Side-chain swaps in a minibinder against an anti-sigma factor antagonist

The target was an anti-sigma factor antagonist from Actinomycetes: MDIRSEGAILVLSGAFDVRSTGEVRNALYEQLAGYDSDVVVDMSEVSTVDATALRVLAVATRYAWLTGHHLTLRNPSPSVRRMLHLCRMAHAVEVERTAVSA

The starting minibinder was: NKPAAIKKGKRITKQLQKATKDAARKIKKNGSLSKKDRRKDERLVNKALRSVIALRKLGLHAHGYVLGEALFNLLMVLLE

Here is the predicted structure of the unmutated complex.
């Protein structure tokens, strides 16, 4: 799992599962605590997620909202979107609109 | 004032850490956290949030960072 920060955008690459959730959680908290702005989590290169990873994203979304910000997911794959639905977490996260990406 | 906000933030940080450990233990033992315990921990979440905001307004960003991290950890446990 590779994690890169580009300002308020956190770019994730690889498998986002229980082995990497600690690293991603720490990076998300650093972004949320250090920026007084919205955060984008770029998932374009994320291959897989598990339920633990989705819980991290859900908590980060709630933490952002509680502290006056919004967290959005950019380019989640169809399999990630399916996992959000299966875990009943689609309403606990916000996916960035893709209307301008064509 | 700044000294009072720091003292309060440190006390709430310890409360959050204890609540996180207690909640994690109860979930591991009982499979879930009771509604009563959830409400108690949610009240602590709200108290911690107000303290994070207060520390930020006073420019005490290092203290707010530590407190906010403890708050984040409790939220992780409360979600499951």
């Amino acid at each position: 799992m590779d994690i890169r920060s580009e300002g308020a955008i956190l770019v994730l690459s690889g498998a986002f599962d229980v082995r990497s959730t600690g690293e991603v959680r720490n990076a998300l908290y650093e972004q949320l605590a250090g920026y007084d702005s919205d955060v984008v989590v770029d998932m374009s290169e994320v291959s897989t997620v598990d339920a633990t990873a989705l819980r991290v994203l859900a908590v980060a979304t709630r933490y952002a909202w509680l502290t006056g910000h919004h967290l959005t997911l950019r380019n989640p794959s169809p399999s990630v979107r399916r996992m959000l639905h299966l875990c009943r977490m689609a309403h606990a996260v916000e996916v960035e609109r893709t209307a301008v990406s064509a | 004032n700044k000294p009072a906000a720091i003292k309060k933030g440190k006390r709430i940080t310890k409360q959050l850490q204890k609540a996180t450990k207690d909640a994690a233990r109860k979930i591991k033992k009982n499979g879930s956290l009771s509604k009563k315990d959830r409400r108690k921990d949610e009240r602590l979440v709200n108290k911690a949030l107000r303290s994070v905001i207060a520390l930020r307004k006073l420019g005490l960003h290092a203290h707010g960072y530590v407190l906010g991290e403890a708050l984040f950890n409790l939220l992780m446990v409360l979600l499951e």

All structures and binding effects below came from computation, not from experiment.

1. Glu69Gly, in binder helix 3, was predicted to strengthen binding. The glutamate had formed a salt bridge with target Arg25 and rested against target Tyr29, whereas glycine kept only the backbone hydrogen bond to Tyr29. Lost contacts alone do not explain a gain, but a side chain here may have cost more to accommodate than it returned. This mutant became the parent.

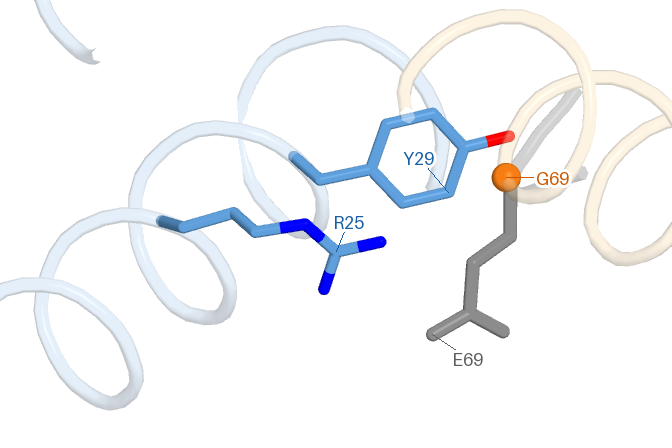
Glu69Gly, with the old side chain in gray, the new residue in orange, and target Arg25 and Tyr29 in blue. The close-ups each come from a single predicted structure, whose polar contacts are dashed; a bond that most other predictions lack is treated as absent in the text.

2. Tyr65Lys, also in helix 3, was expected to reduce affinity. The tyrosine had lain across target Tyr29, Glu30, Ala33 and Gly34 and hydrogen-bonded to Glu30. Lysine kept the Tyr29 contacts, including a backbone hydrogen bond, and made a salt bridge with Glu30, but left Ala33 and Gly34 uncovered. A charge pair apparently could not replace a flat ring over those small residues.

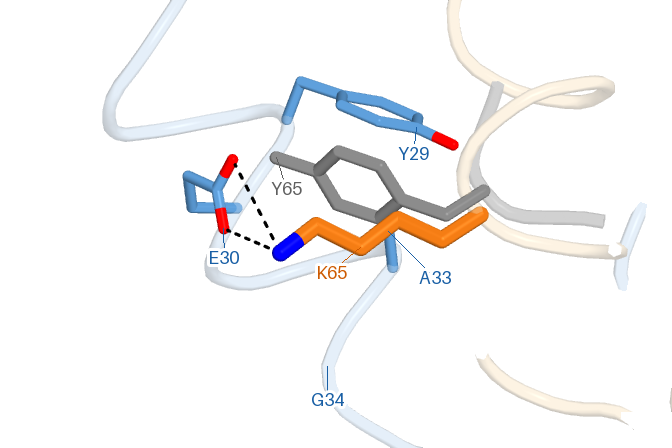
Tyr65Lys beside target Tyr29, Glu30, Ala33 and Gly34.

3. Met76Glu, farther along helix 3, was inferior to the parent by the score. Methionine had touched target Val56 and Val59. Glutamate kept Val59 and paired with target Arg25, while binder Leu75 picked up target Leu66. Losing Val56 and placing a charge against a greasy patch probably outweighed those additions.

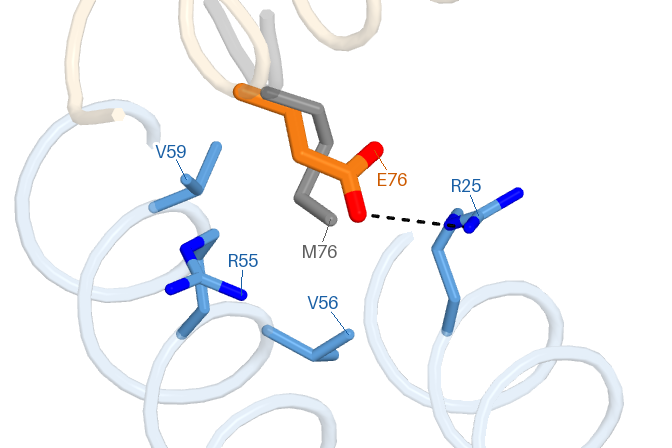
Met76Glu with target Arg25, Arg55, Val56 and Val59.

4. Phe72Ile was predicted to be strongly deleterious. In the parent, this helix 3 ring sat among target Arg25, Val59, Ala60 and Tyr63. The mutant could not be placed reliably on the target, so its contacts were unknown. A shorter, beta-branched side chain plausibly could not fill the same space.

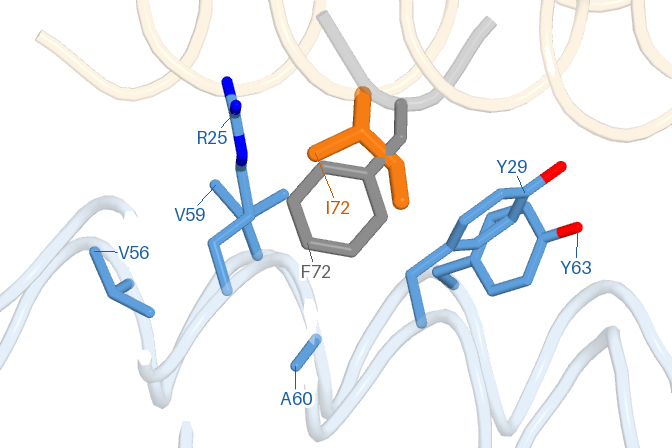
Phe72Ile among target Arg25, Tyr29, Val56, Val59, Ala60 and Tyr63.

5. Gly69Leu was expected to give a much weaker binder. Leucine only grazed target Tyr29, the backbone hydrogen bond to that residue disappeared, and binder Leu75 lost contact with target Tyr63. Since glycine outranked both glutamate and leucine, position 69 seemed to favor a close backbone approach with no side chain in the way.

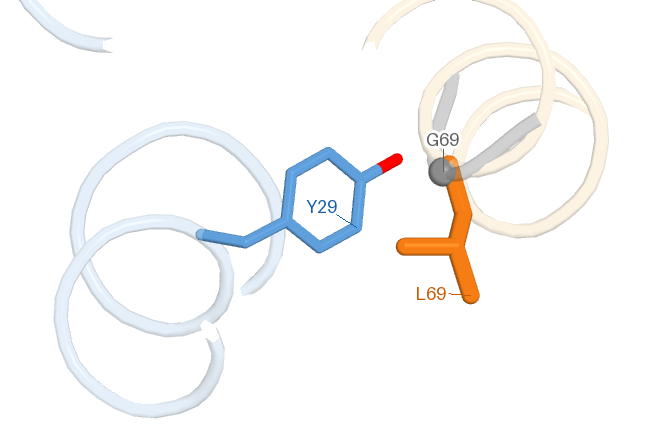
Gly69Leu next to target Tyr29.

6. Phe72Leu was predicted to weaken binding sharply. As with isoleucine, no trustworthy arrangement of the complex emerged. Leucine suits a helix well and is not beta-branched, so the shared problem was more likely the loss of the broad ring that reached from target Arg25 to Tyr63.

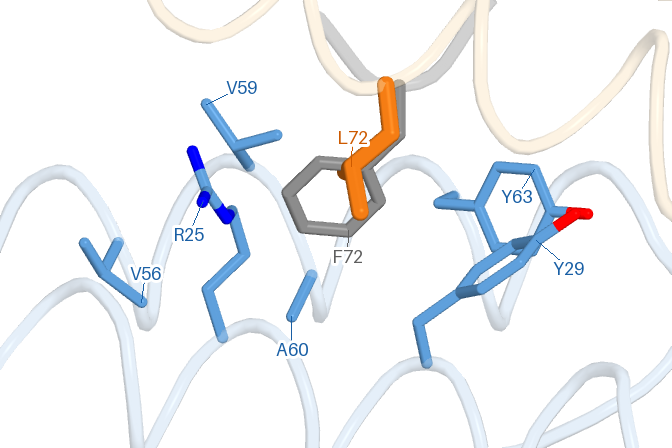
Phe72Leu with target Arg25, Tyr29, Val56, Val59, Ala60 and Tyr63.

7. Asn73Tyr, in helix 3, was far inferior by the score. Asparagine had hydrogen-bonded to target Arg25, and tyrosine did the same while also leaning against that arginine. The contacts did not account for the drop, although a bulky ring may fit this polar spot less comfortably than a small amide.

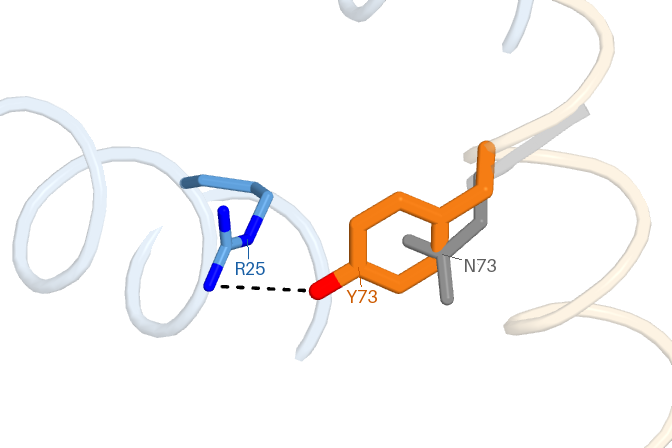
Asn73Tyr beside target Arg25.

8. Arg56Glu, in binder helix 2, was expected to reduce affinity greatly. The parent's arginine made only glancing contact with target Asp36 and Thr67, yet the mutant had no dependable docked structure. Charges act at a distance, so repulsion between the new glutamate and Asp36, in a target loop, was a reasonable explanation.

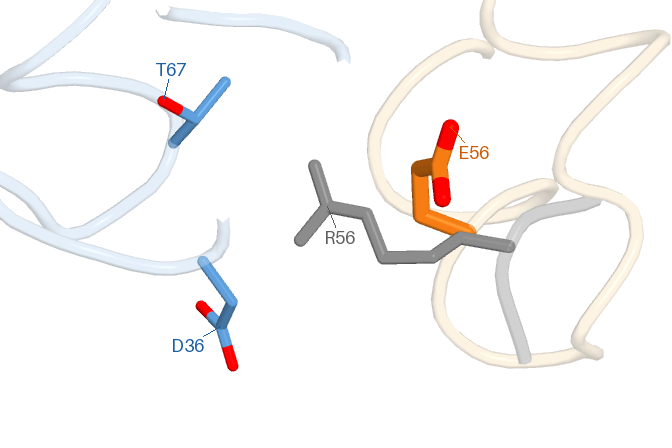
Arg56Glu near target Asp36 and Thr67.

9. Arg56Asp was predicted to be highly deleterious as well, and the binder's placement was again uncertain. Acids of different lengths had now fared alike near target Asp36, which pointed toward charge. Without a neutral replacement for comparison, the cost of losing arginine could not be separated from that of adding an acid.

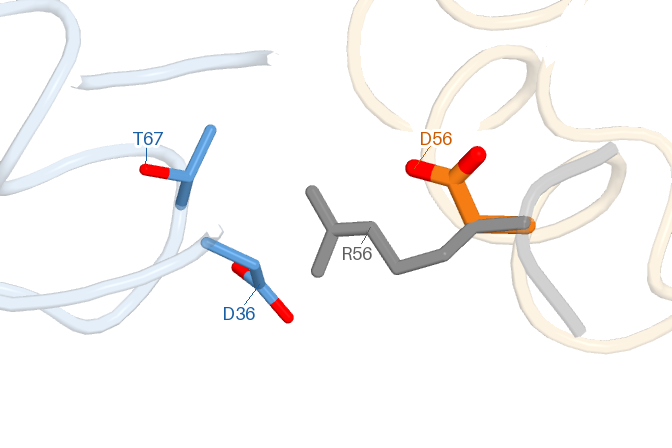
Arg56Asp near target Asp36 and Thr67.

10. Phe72Tyr was expected to make a weaker binder. The ring kept its neighbors, added target Tyr29 and hydrogen-bonded to the backbone of target Arg25. Binder Met76 and Leu79 also gained contacts with target Arg25 and Ala58, respectively. Burying a hydroxyl may have cost more than these returned, though the penalty was smaller than for either swap that removed the ring.

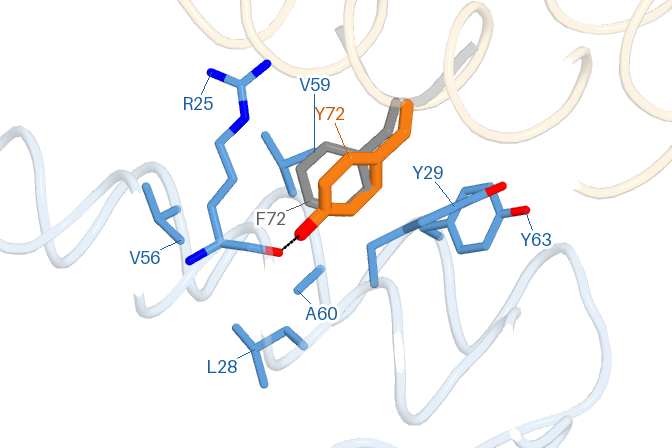
Phe72Tyr among target Arg25, Leu28, Tyr29, Val56, Val59, Ala60 and Tyr63.

11. Gly68Phe, in helix 3, was predicted to weaken binding severely. Glycine had scarcely met target Tyr29 and Tyr63, while phenylalanine pressed against both and against Arg25. Binder Tyr65 lost its backbone hydrogen bond to Tyr29 and traded target Ala33 and Gly34 for Asn26, and binder Arg56 took up the vacated patch. The added ring appeared to force the binder into a different seat.

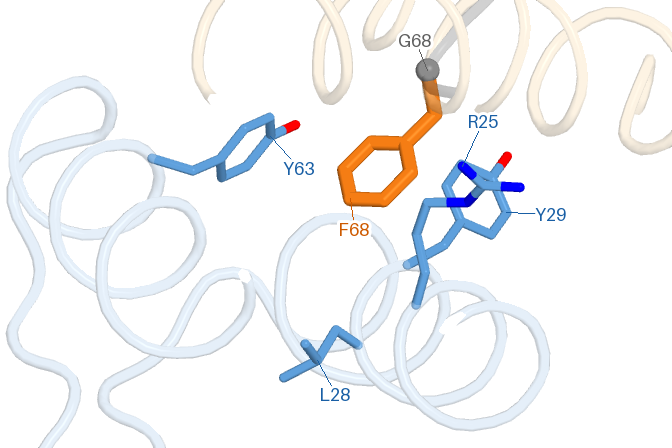
Gly68Phe, with the old binder laid onto the new pose, beside target Arg25, Leu28, Tyr29 and Tyr63.

12. Met76Ala was far inferior to the parent by the score. Alanine still reached target Val59 but not Val56. Binder Leu79 also lost target Arg55, while binder Leu75 gained target Leu66. Both swaps at position 76 gave up Val56, suggesting that methionine's long nonpolar reach mattered.

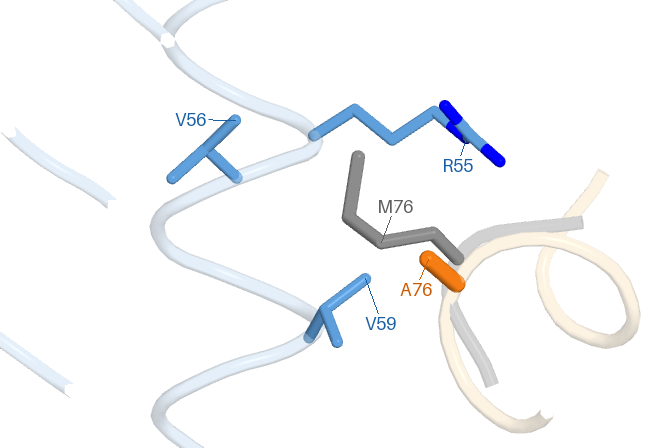
Met76Ala with target Arg55, Val56 and Val59.

13. Tyr65Thr was expected to reduce affinity markedly. Threonine still touched target Tyr29 but lost the backbone hydrogen bond to it, along with the contacts to Glu30, Ala33 and Gly34. Binder Leu75 also came away from target Arg62. Short reach and a poorer fit to helical geometry could explain why threonine fared worse than lysine.

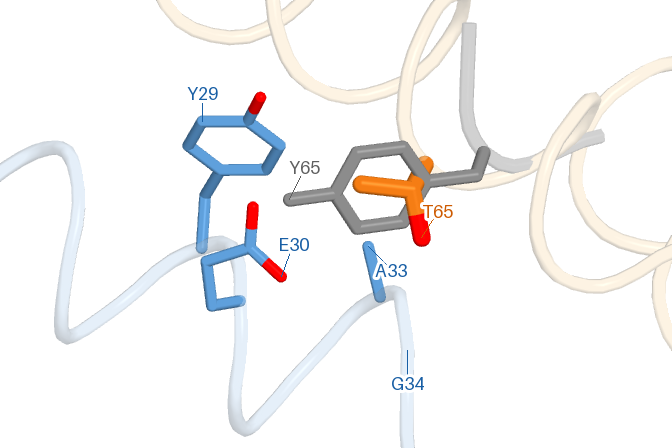
Tyr65Thr beside target Tyr29, Glu30, Ala33 and Gly34.

14. Tyr65Phe was predicted to be roughly neutral. Phenylalanine lost the interactions with target Glu30 but preserved the backbone hydrogen bond and still covered target Tyr29, Ala33 and Gly34. This implied that the ring did most of the work and the hydroxyl was dispensable. The parent kept its tyrosine.

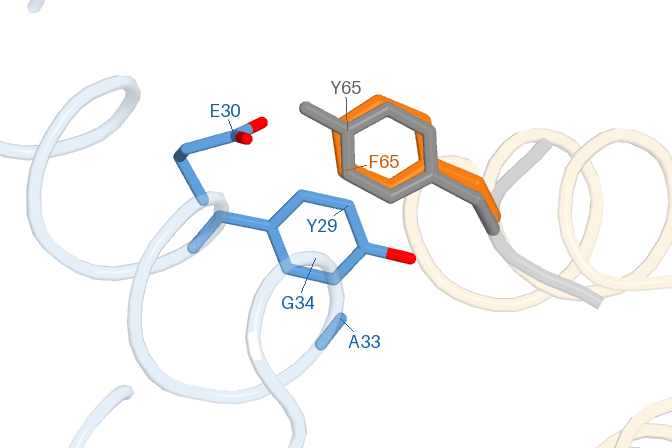
Tyr65Phe with target Tyr29, Glu30, Ala33 and Gly34.

15. Leu79Ala, at the end of helix 3, was expected to enhance affinity. Leucine had contacted target Arg55 and Val59. Alanine retained only Arg55, which binder Met76 now reached too. Trimming the side chain may have let this end of the helix settle more comfortably. The swap joined Glu69Gly in the new parent.

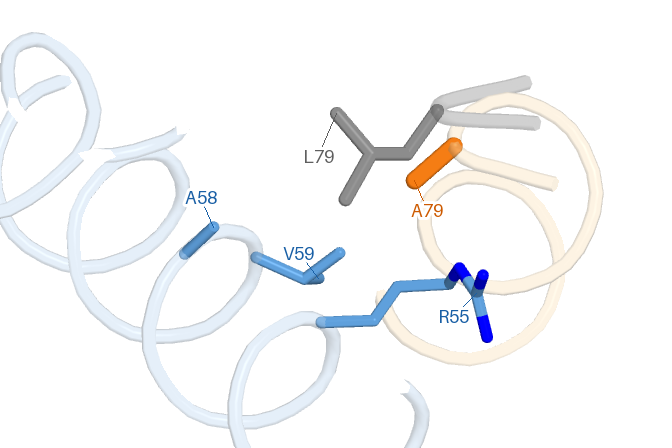
Leu79Ala near target Arg55, Ala58 and Val59.

16. Gly68Ser was predicted to be very deleterious. Where glycine had made little contact, serine lay against target Tyr29 and hydrogen-bonded to target Tyr63. Those contacts looked favorable and did not explain the result. Perhaps even a small side chain hindered the helix's approach to the two tyrosines.

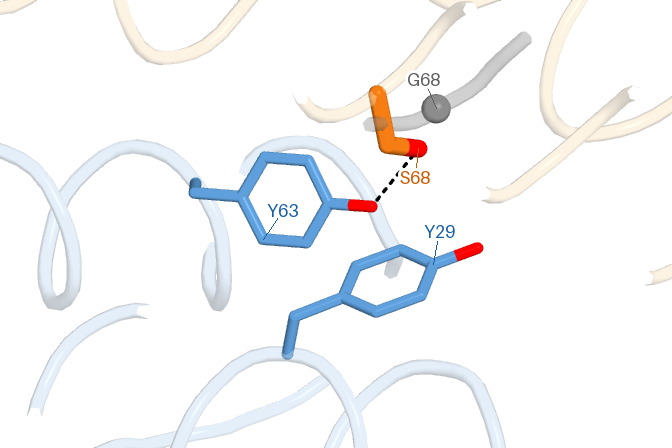
Gly68Ser with target Tyr29 and Tyr63.

17. Gly68Ile was expected to yield a far weaker binder, and no reliable binding geometry was found for it. Aromatic, small polar and branched aliphatic replacements had all fared badly here. The simplest reading was that glycine's faint contact with target Tyr29 and Tyr63 did not mean there was room to spare.

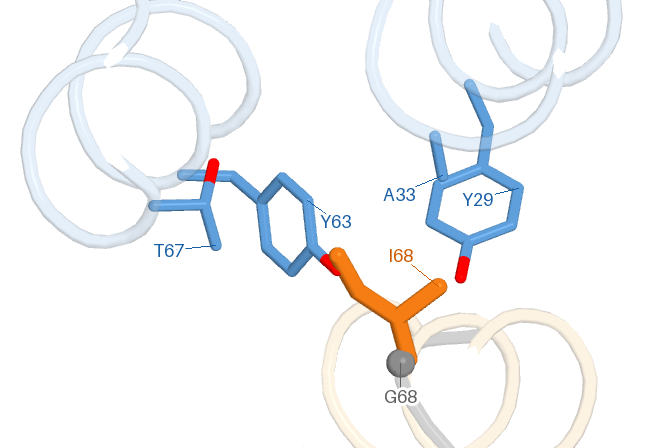
Gly68Ile, laid onto the parent's pose, with target Tyr29, Ala33, Tyr63 and Thr67.

18. Leu49Ala, in helix 2, was predicted to be beneficial. Alanine kept leucine's contact with target Leu66. Binder Val45 now touched Leu66 as well, and binder Val52 and Ile53 reached target Thr67, although binder Met76 lost target Arg55. The smaller residue probably allowed more of helix 2 to lie against the target. This mutant became the parent.

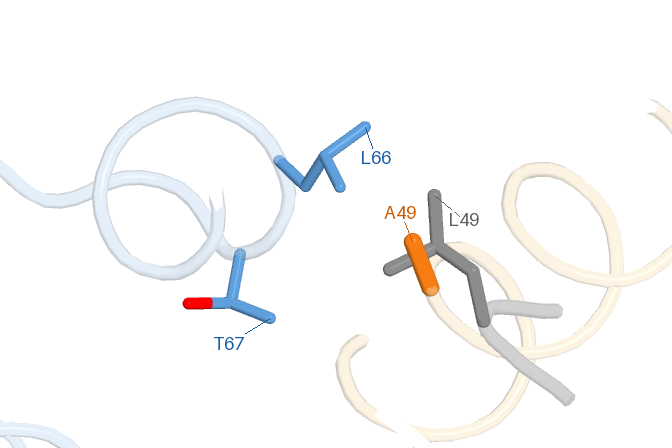
Leu49Ala beside target Leu66 and Thr67.

19. Leu75Trp, in helix 3, was predicted to weaken binding. Leucine had nestled among target Val59, Arg62, Tyr63 and Leu66, but tryptophan held only Val59 and Arg62. Binder Glu42 lost its salt bridge with Arg62, and binder Val45 parted from Leu66. The indole seemed too large for the site, and the swap was not kept.

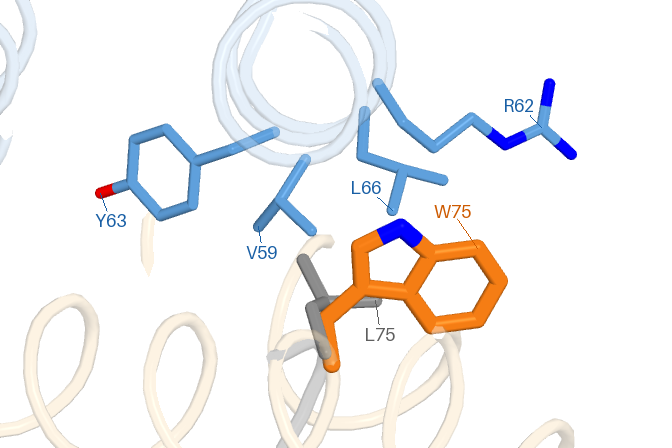
Leu75Trp among target Val59, Arg62, Tyr63 and Leu66.

The best design overall carried Leu49Ala/Glu69Gly/Leu79Ala. It had a confidently modelled interface and was expected to be a much stronger binder than the starting design.

Its sequence was: NKPAAIKKGKRITKQLQKATKDAARKIKKNGSLSKKDRRKDERLVNKAARSVIALRKLGLHAHGYVLGGALFNLLMVLAE

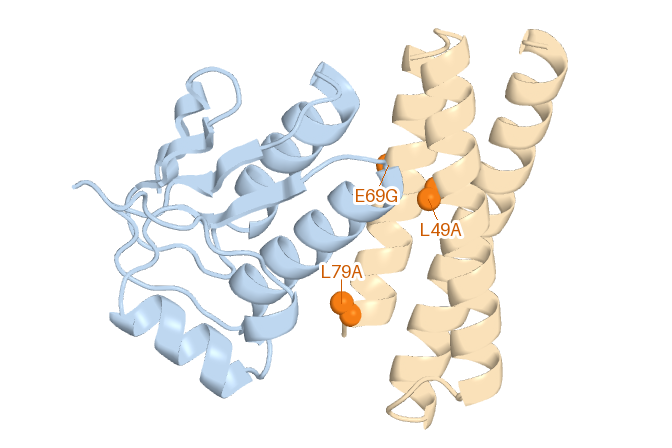
The whole final complex, with the target pale blue, the binder pale orange, and Leu49Ala/Glu69Gly/Leu79Ala marked by orange spheres.

For this target, the predictions favored an interface carried by aromatic and nonpolar side chains on binder helix 3. Phe72 filled the space between target Arg25 and Tyr29 on one side and Val59, Ala60 and Tyr63 on the other. Position 65 needed a ring, either tyrosine or phenylalanine, over target Tyr29, Ala33 and Gly34. Binder Met76 supplied the reach to target Val56, and leucine suited position 75 better than tryptophan.

Around those anchors, the predictions favored small residues: glycine at binder positions 68 and 69 beside target Tyr29, and alanine at 49 and 79. With Ala49, binder Val45, Val52 and Ile53 lined up along target Leu66 and Thr67. The preferred design also paired binder Arg56 with target Asp36, Glu42 with target Arg62, and the compact Asn73 with target Arg25. In the final model, Arg56 additionally hydrogen-bonded to target His69 and the Thr67 backbone.

The changes to avoid in the binder, by these predictions, were an acid at 56 or 76, a shortened side chain at 76, loss of the ring at 65 or 72, a hydroxyl on Phe72, bulky aromatics at 73 or 75, and side chains at 68 or 69. An extra hydrogen bond or salt bridge did not make up for what appeared to be a poorer fit.